Scientist: The target is a DUF4783 domain-containing protein from Bacteroidota, possibly just one domain of it. Its site is mostly strand surface, with a helix alongside.

Target sequence: MHLIFSLMTAIALSIGVGEIPYAAIERGFETNNPSEIVKYGKEKILINVLGKEGAYSQSQAGLILKDFFTKNPGSKFDFYFKGKESSDGSFAIGNYASRGQEFRVTVHFKKLGSDYKIESLTIENS

Starting antibody Fv: VH: EVKLLESGGGLVQPGGSQKLSCAASGFTFSRYVMSWVRQAPGKGLEWIGEIAFELGIANYTPSLKDKFIISRDNAKNTLYLQMSKVRSEDTALYYCARNKGRPIDYWGQGTTLTVSS VL: DIVMTQAAFSNPVTLGTSASISCRSSKSLLKSNGTTNLYWYLQKPGQSPQLLIYQLSNRASGVPDRFSSSGSGTDFTLRISRVEAEDVGVYYCAQKLETPYTFGGGTKLEIK

Structure prediction before any mutation:
Amino acid sequence: MHLIFSLMTAIALSIGVGEIPYAAIERGFETNNPSEIVKYGKEKILINVLGKEGAYSQSQAGLILKDFFTKNPGSKFDFYFKGKESSDGSFAIGNYASRGQEFRVTVHFKKLGSDYKIESLTIENS
Amino acid sequence: EVKLLESGGGLVQPGGSQKLSCAASGFTFSRYVMSWVRQAPGKGLEWIGEIAFELGIANYTPSLKDKFIISRDNAKNTLYLQMSKVRSEDTALYYCARNKGRPIDYWGQGTTLTVSS
Amino acid sequence: DIVMTQAAFSNPVTLGTSASISCRSSKSLLKSNGTTNLYWYLQKPGQSPQLLIYQLSNRASGVPDRFSSSGSGTDFTLRISRVEAEDVGVYYCAQKLETPYTFGGGTKLEIK
Repeated sequence: MHLIFSLMTAIALSIGVGEIPYAAIERGFETNNPSEIVKYGKEKILINVLGKEGAYSQSQAGLILKDFFTKNPGSKFDFYFKGKESSDGSFAIGNYASRGQEFRVTVHFKKLGSDYKIESLTIENS
Repeated sequence: EVKLLESGGGLVQPGGSQKLSCAASGFTFSRYVMSWVRQAPGKGLEWIGEIAFELGIANYTPSLKDKFIISRDNAKNTLYLQMSKVRSEDTALYYCARNKGRPIDYWGQGTTLTVSS
Repeated sequence: DIVMTQAAFSNPVTLGTSASISCRSSKSLLKSNGTTNLYWYLQKPGQSPQLLIYQLSNRASGVPDRFSSSGSGTDFTLRISRVEAEDVGVYYCAQKLETPYTFGGGTKLEIK
């Protein structure tokens, strides 16, 4: 019990500290799963999805992404530019493919304590 | 047609500074990640770094990040490489390149920097 | 840093026959989503590099189908069927899995 608890604590801290959740967000796009993306957001996320712009709760941002995925289903996403992590946060650019159309996805992360949260997410035609 | 034209090469003394430019045309420059790659005489290709189209965020080969600064001016469709404290090992043909997502899909003709001994 | 290794020269080939160019990476280039971040470039004599293959096996626009690429996570092969005189040059493999992005040393294609 004690050894297992200590190991679980060490693994959780190692996984969660200082790491930007690139793989999880990639899976969210690849599976068209808005909740897998917005759960890494700040309480309010700055959204711009094909010109639909605003500051939204995770729940509201999820609905916007759901509408986007309904209209643009796909299974391929790739973060092709990842900025250096810093005390201010980080910046990443990905490509989302849907039925031969390409979308550029830009994500800004803000460092809050030991975690990186999505501060803004933009989706635009490539 | 996509066009990338490097300039600003030439002869520089060891310890000196140089700024290379790359004029872009035939595409919307401000929408692309841009790269610098160099090739020493008779050698292979070495990636120097890349710069995002917004905020000027750049990634570098670690050994070069204290000597080289990549910047861009989207209003002038121009990519820059500022080099400082150059050494003979920095003698190379310097290529400006465009990234289409991950791959570099267009390369300029290059401009030669020669660091005299 | 991921090291990309190539032999400096290919076996010389006769025009119209096939050539193979090998590349090895020091680390797997395969992502969990099945994408392999391996790229091939050709530098013809006196010219700048040009993209041939991206993400292991996808031909760039305008590249003839006689160019193909395959491999595992660390071992890669570029095949050129029906080699033509215009195929002469140095072939570079490259990885863009993680920064710094790195190139192989290049393999010069030689024709008998």

Colleague: The structures and binding changes here are a model's predictions, not observations. Numbering is sequential along each chain. H: and L: mark the antibody's heavy and light chains, and unprefixed residues are the target's. Each candidate is compared with the baseline, the best design so far.

Scientist: What does H:A52S do, in CDR-H2?

Colleague: Computed binding goes down. Serine touches Phe81 and Phe91 as alanine does, though H:Ile57 loses Phe81 and H:Leu55 gains Phe91. A hydroxyl probably sits poorly against these nonpolar rings.

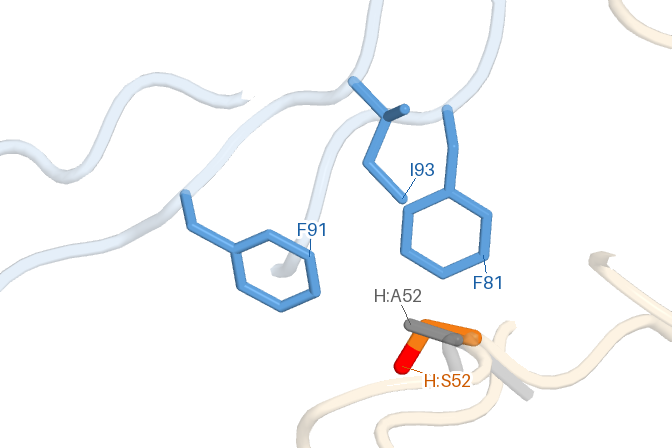
H:A52S beside Phe81, Phe91 and Ile93, with the old side chain gray, the new one orange and target residues blue, as in every close-up. In every panel, a dashed line is a polar contact in that particular model; a bond that most other predictions lack is treated as absent in the text.

Scientist: And H:A52G with H:I57V, in the same loop?

Colleague: The pair is predicted to be neutral. Glycine only grazes Phe81 and Phe91, while valine keeps both and adds Gly83 and Lys84, perhaps compensating. The baseline stays.

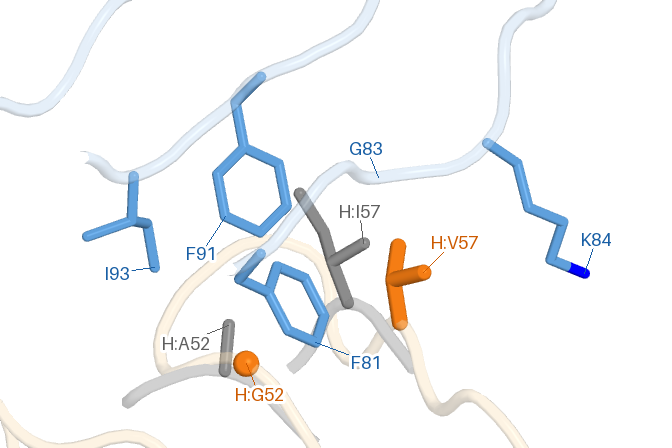
H:A52G and H:I57V with Phe81, Gly83, Lys84 and Phe91.

Scientist: What about H:L55H in CDR-H2 with H:G101F in CDR-H3?

Colleague: Computed binding goes up, making this the baseline. H:Leu55 has no lasting contact, whereas histidine rests against Phe91 and His108 and hydrogen-bonds to the latter. H:Gly101 only brushes Tyr80, while phenylalanine reaches Tyr80, Asn95 and Glu102. Both rings engage underused surface, so either could contribute.

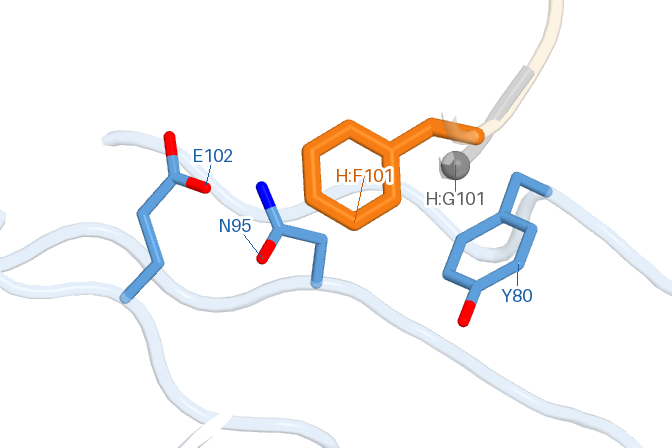
H:G101F with Tyr80, Asn95 and Glu102.

Scientist: How do H:E54I and H:F101H fare in those two loops?

Colleague: They are predicted to be beneficial, and both carry forward. In the outgoing baseline, H:Glu54 lies near the similarly charged Glu124. Isoleucine removes that likely repulsion and lies against nonpolar Phe91 and Ile93. H:His101 keeps Tyr80 and Asn95 but lets go of Glu102. The two effects can't be separated.

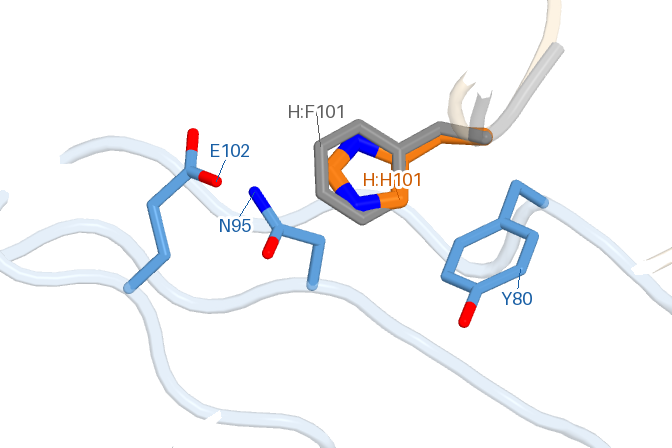
H:F101H with Tyr80, Asn95 and Glu102.

Scientist: What happens with L:N33S, in CDR-L1?

Colleague: Computed binding holds about level, so asparagine stays. Its hydrogen bond to Glu30 on the helix gives way to a faint contact from the shorter serine, suggesting that this bond contributes little.

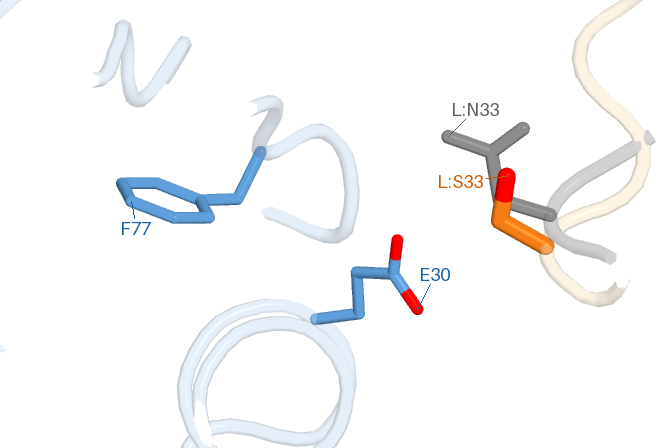
L:N33S near Glu30 and Phe77.

Scientist: And H:H55W together with H:H101S?

Colleague: That candidate is predicted to be damaging. Tryptophan keeps Phe91 but loses His108, hydrogen bond included. Serine keeps Tyr80 but no longer reaches Asn95. Either loss could explain the result.

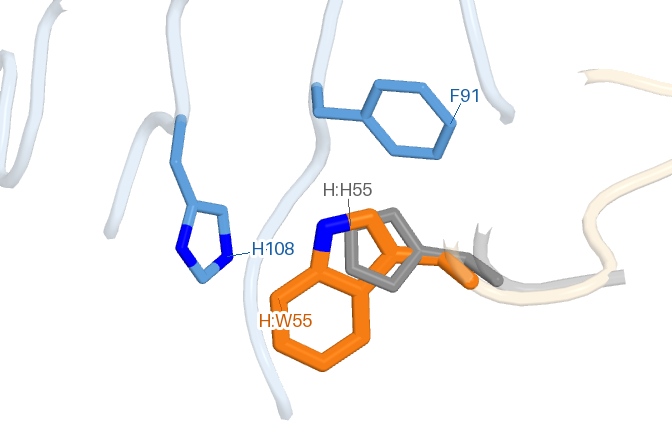
H:H55W with Phe91 and His108.

Scientist: What comes of H:F53L in CDR-H2 with H:R102Y in CDR-H3?

Colleague: Computed binding goes down sharply. Leucine retains phenylalanine's partners, Ile93 and Arg104, but H:His55 loses Phe91 and His108. H:Arg102 forms a salt bridge with Asp78, hydrogen-bonds to the Phe79 backbone and leans on Tyr80. Uncharged tyrosine merely touches Asp78. This pair alone can't apportion the damage.

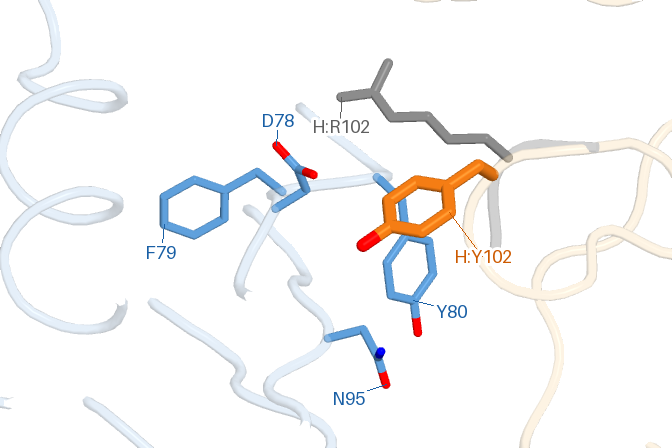
H:R102Y with Asp78, Phe79, Tyr80 and Asn95.

Scientist: How about H:V33L, in CDR-H1, with H:H101V?

Colleague: The combination is predicted to be deleterious. Position H:33 still meets Tyr80 and Phe81, and H:101 still meets Tyr80 and Asn95, so the contacts don't explain the decline.

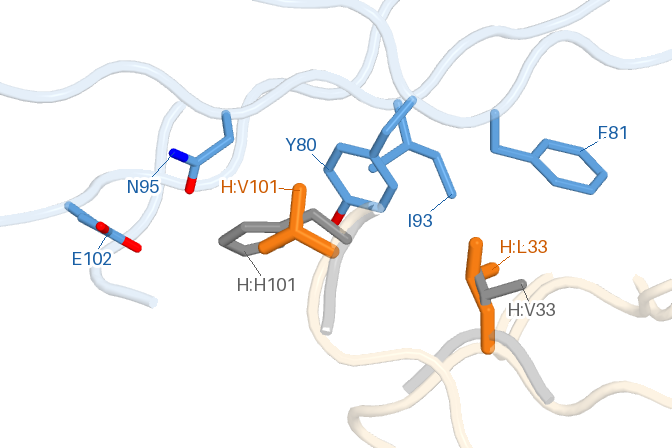
H:V33L and H:H101V with Tyr80, Phe81, Ile93 and Asn95.

Scientist: And H:E50Q with H:N59A, both in CDR-H2?

Colleague: Computed binding goes down. Glutamine touches Phe81 just as glutamate does, but alanine can't make the hydrogen bond from H:Asn59 to the Lys82 backbone. That is a plausible cause, though removing the charge at H:50 may also matter.

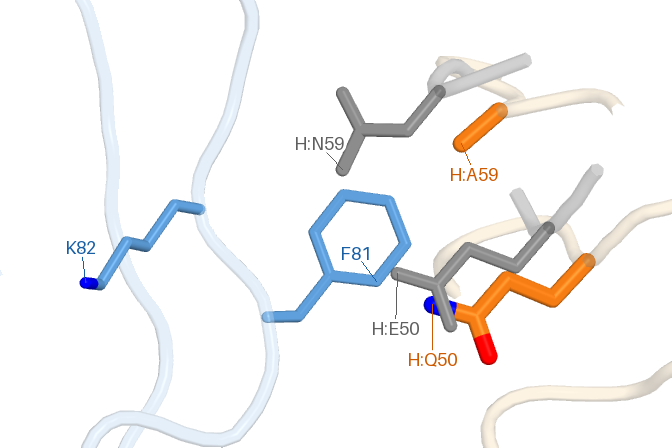
H:E50Q and H:N59A with Phe81 and Lys82.

Scientist: What does H:F53L do alone?

Colleague: It is predicted to be strongly damaging, so it could account for the earlier drop with H:R102Y. Leucine again touches Ile93 and Arg104, and H:His55 again loses His108. I infer that the flat ring fits this surface better and helps position the loop.

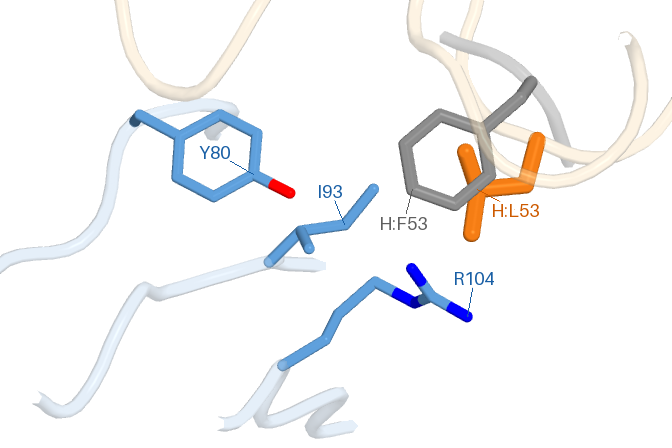
H:F53L with Tyr80, Ile93 and Arg104.

Scientist: And H:R102F alone?

Colleague: Computed binding goes down. Phenylalanine lies against Asp78, Phe79 and Tyr80, but forms neither arginine's salt bridge nor its backbone hydrogen bond. L:Asn33 picks up a hydrogen bond to Asp78, apparently not enough to compensate. This spot seems to need polar bonds as well as bulk.

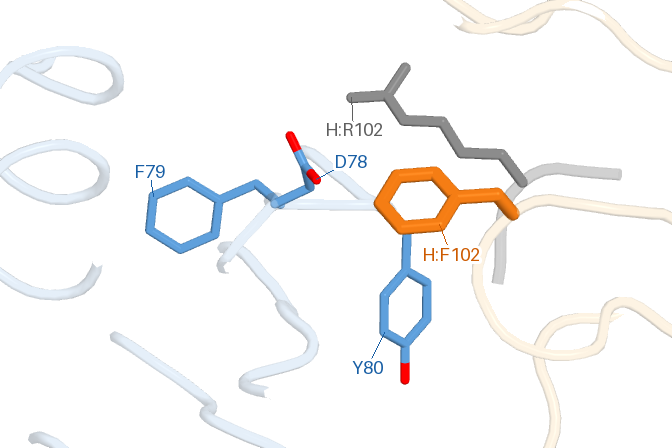
H:R102F with Asp78, Phe79 and Tyr80.

Scientist: What about H:V33I with L:K31R, in the first CDR of each chain?

Colleague: They are predicted to be tolerated, without displacing the baseline. Isoleucine keeps valine's contacts with Tyr80 and Phe81, and arginine keeps lysine's salt bridges to Glu26 and Asp78. Each mutation preserves the original chemistry.

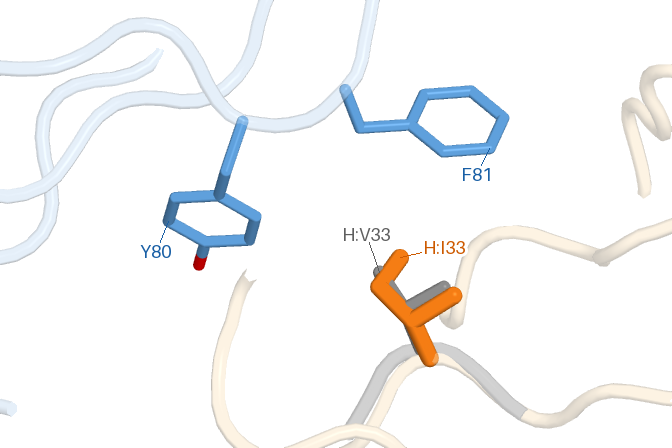
H:V33I with Tyr80 and Phe81.

Scientist: How does H:N59L with H:H101L turn out?

Colleague: Computed binding goes down steeply. H:Leu59 trades the hydrogen bond with the Lys82 backbone for contact with Phe81. H:Leu101 keeps Asn95 but loses Tyr80, as does neighboring H:Arg102, and H:His55 has less contact with His108. Greasier side chains seem not to replace these interactions, though neither mutation is isolated.

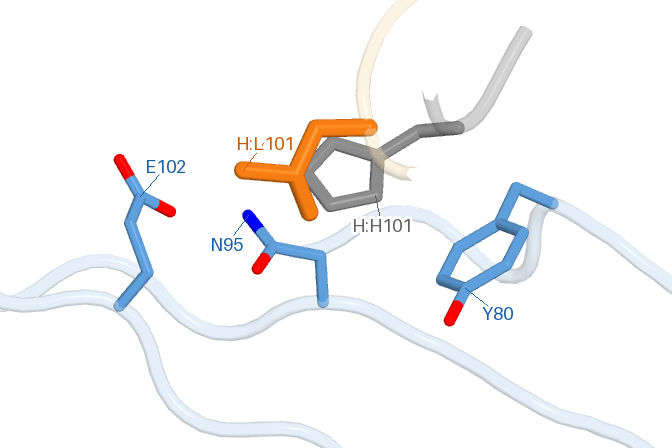
H:H101L with Tyr80, Asn95 and Glu102.

Scientist: And L:N37F, in CDR-L1?

Colleague: It is predicted to be advantageous and joins the baseline. Asparagine has no persistent target contact, whereas phenylalanine reaches Asp78. A ring is an unexpected partner for an acid, but it may fill space and shelter the salt bridges from H:Arg102 and L:Lys31.

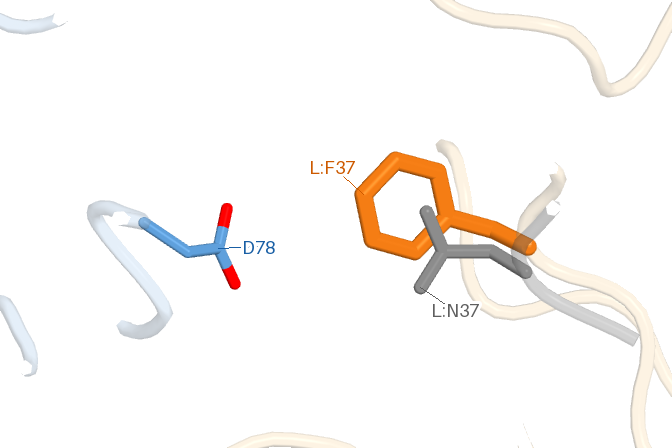
L:N37F with Asp78.

Scientist: What is the effect of H:A52I?

Colleague: Computed binding goes down by a wide margin. Where alanine touches Phe81 and Phe91, isoleucine touches Phe81 and Ile93. H:Ile54 also loses Phe91, and H:His55 loosens its contact with Glu85. The branched side chain is probably too large and displaces its neighbors.

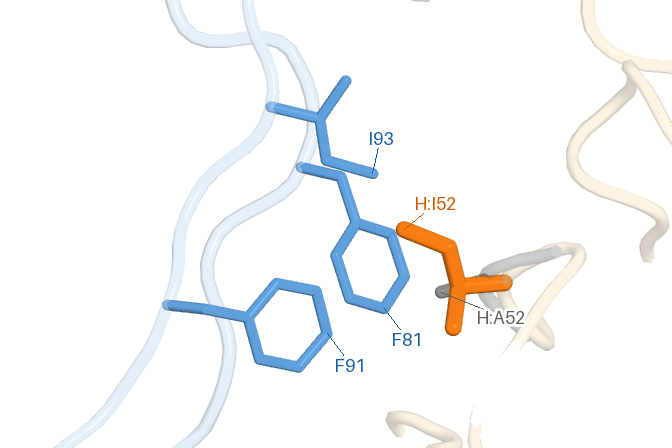
H:A52I with Phe81, Phe91 and Ile93.

Scientist: And H:A52S combined with H:H55N?

Colleague: This candidate is predicted to be deleterious. Serine keeps Phe81 and Phe91. H:His55 hydrogen-bonds to both Glu85 and His108 in this baseline, while asparagine retains the Glu85 bond and contact with Phe91 but loses His108. Since H:A52S alone lowers computed binding in the starting design, asparagine's share is uncertain.

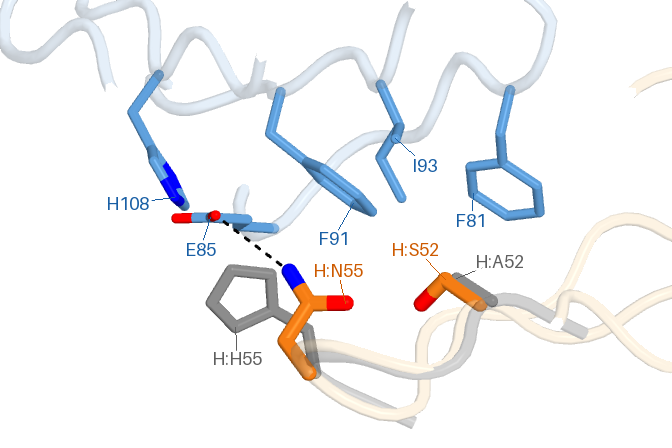
H:A52S and H:H55N with Phe81, Glu85, Phe91 and His108.

Scientist: What about H:R31P in CDR-H1 with H:E50Y in CDR-H2?

Colleague: They are predicted to be severely damaging. Proline removes a positive charge near Arg104, but also the hydrogen bond to the Asn125 backbone. Tyrosine touches Phe81, as glutamate does. Elsewhere, H:Ile54 loses Ile93 and H:Lys100 loses its salt bridge to Glu102. Proline's rigidity or tyrosine's bulk may shift the loops.

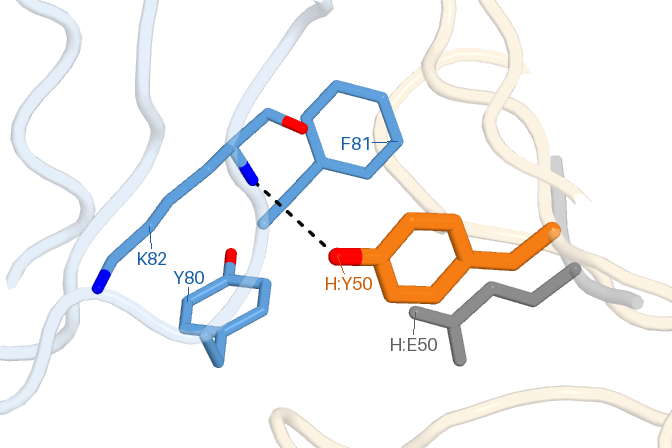
H:E50Y with Tyr80, Phe81 and Lys82.

Scientist: Which design comes out best overall?

Colleague: The one carrying H:E54I, H:L55H, H:G101H and L:N37F. Its computed binding is far above the start's, and its interface is modelled with confidence.

Final sequence: VH: EVKLLESGGGLVQPGGSQKLSCAASGFTFSRYVMSWVRQAPGKGLEWIGEIAFIHGIANYTPSLKDKFIISRDNAKNTLYLQMSKVRSEDTALYYCARNKHRPIDYWGQGTTLTVSS VL: DIVMTQAAFSNPVTLGTSASISCRSSKSLLKSNGTTFLYWYLQKPGQSPQLLIYQLSNRASGVPDRFSSSGSGTDFTLRISRVEAEDVGVYYCAQKLETPYTFGGGTKLEIK

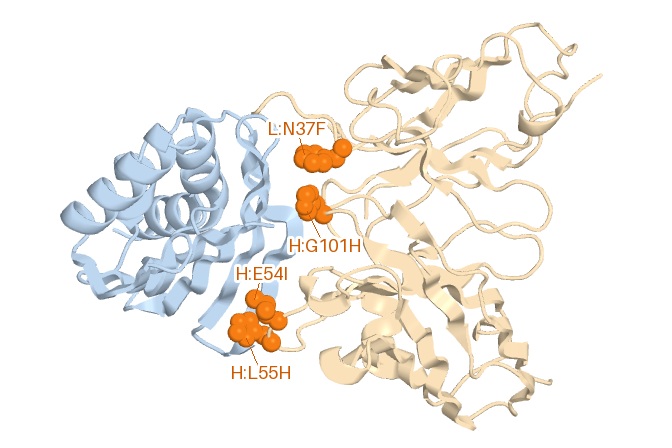
The final complex, with the target pale blue, the binder pale orange and side chains that differ from the start as orange spheres.

Scientist: So what does this target want from a binder?

Colleague: Over Phe81, Phe91 and Ile93, the predictions favor closely fitted nonpolar side chains: small alanine at H:52, aromatic phenylalanine at H:53 and isoleucine at H:54. Around Asp78, they favor arginine at H:102 and phenylalanine at L:37, with lysine or arginine at L:31 also bridging to Glu26.

They also lean toward H:His55 bonding to His108 and Glu85, H:His101 against Tyr80 and Asn95, and H:Asn59 bonding to the Lys82 backbone. Those three, like H:Ile54, rest on paired mutations and are less certain.

The predictions argue against a hydroxyl or bulk at H:52, leucine at H:53, an aromatic ring in place of H:Arg102 and, more tentatively, an acid at H:54 near Glu124.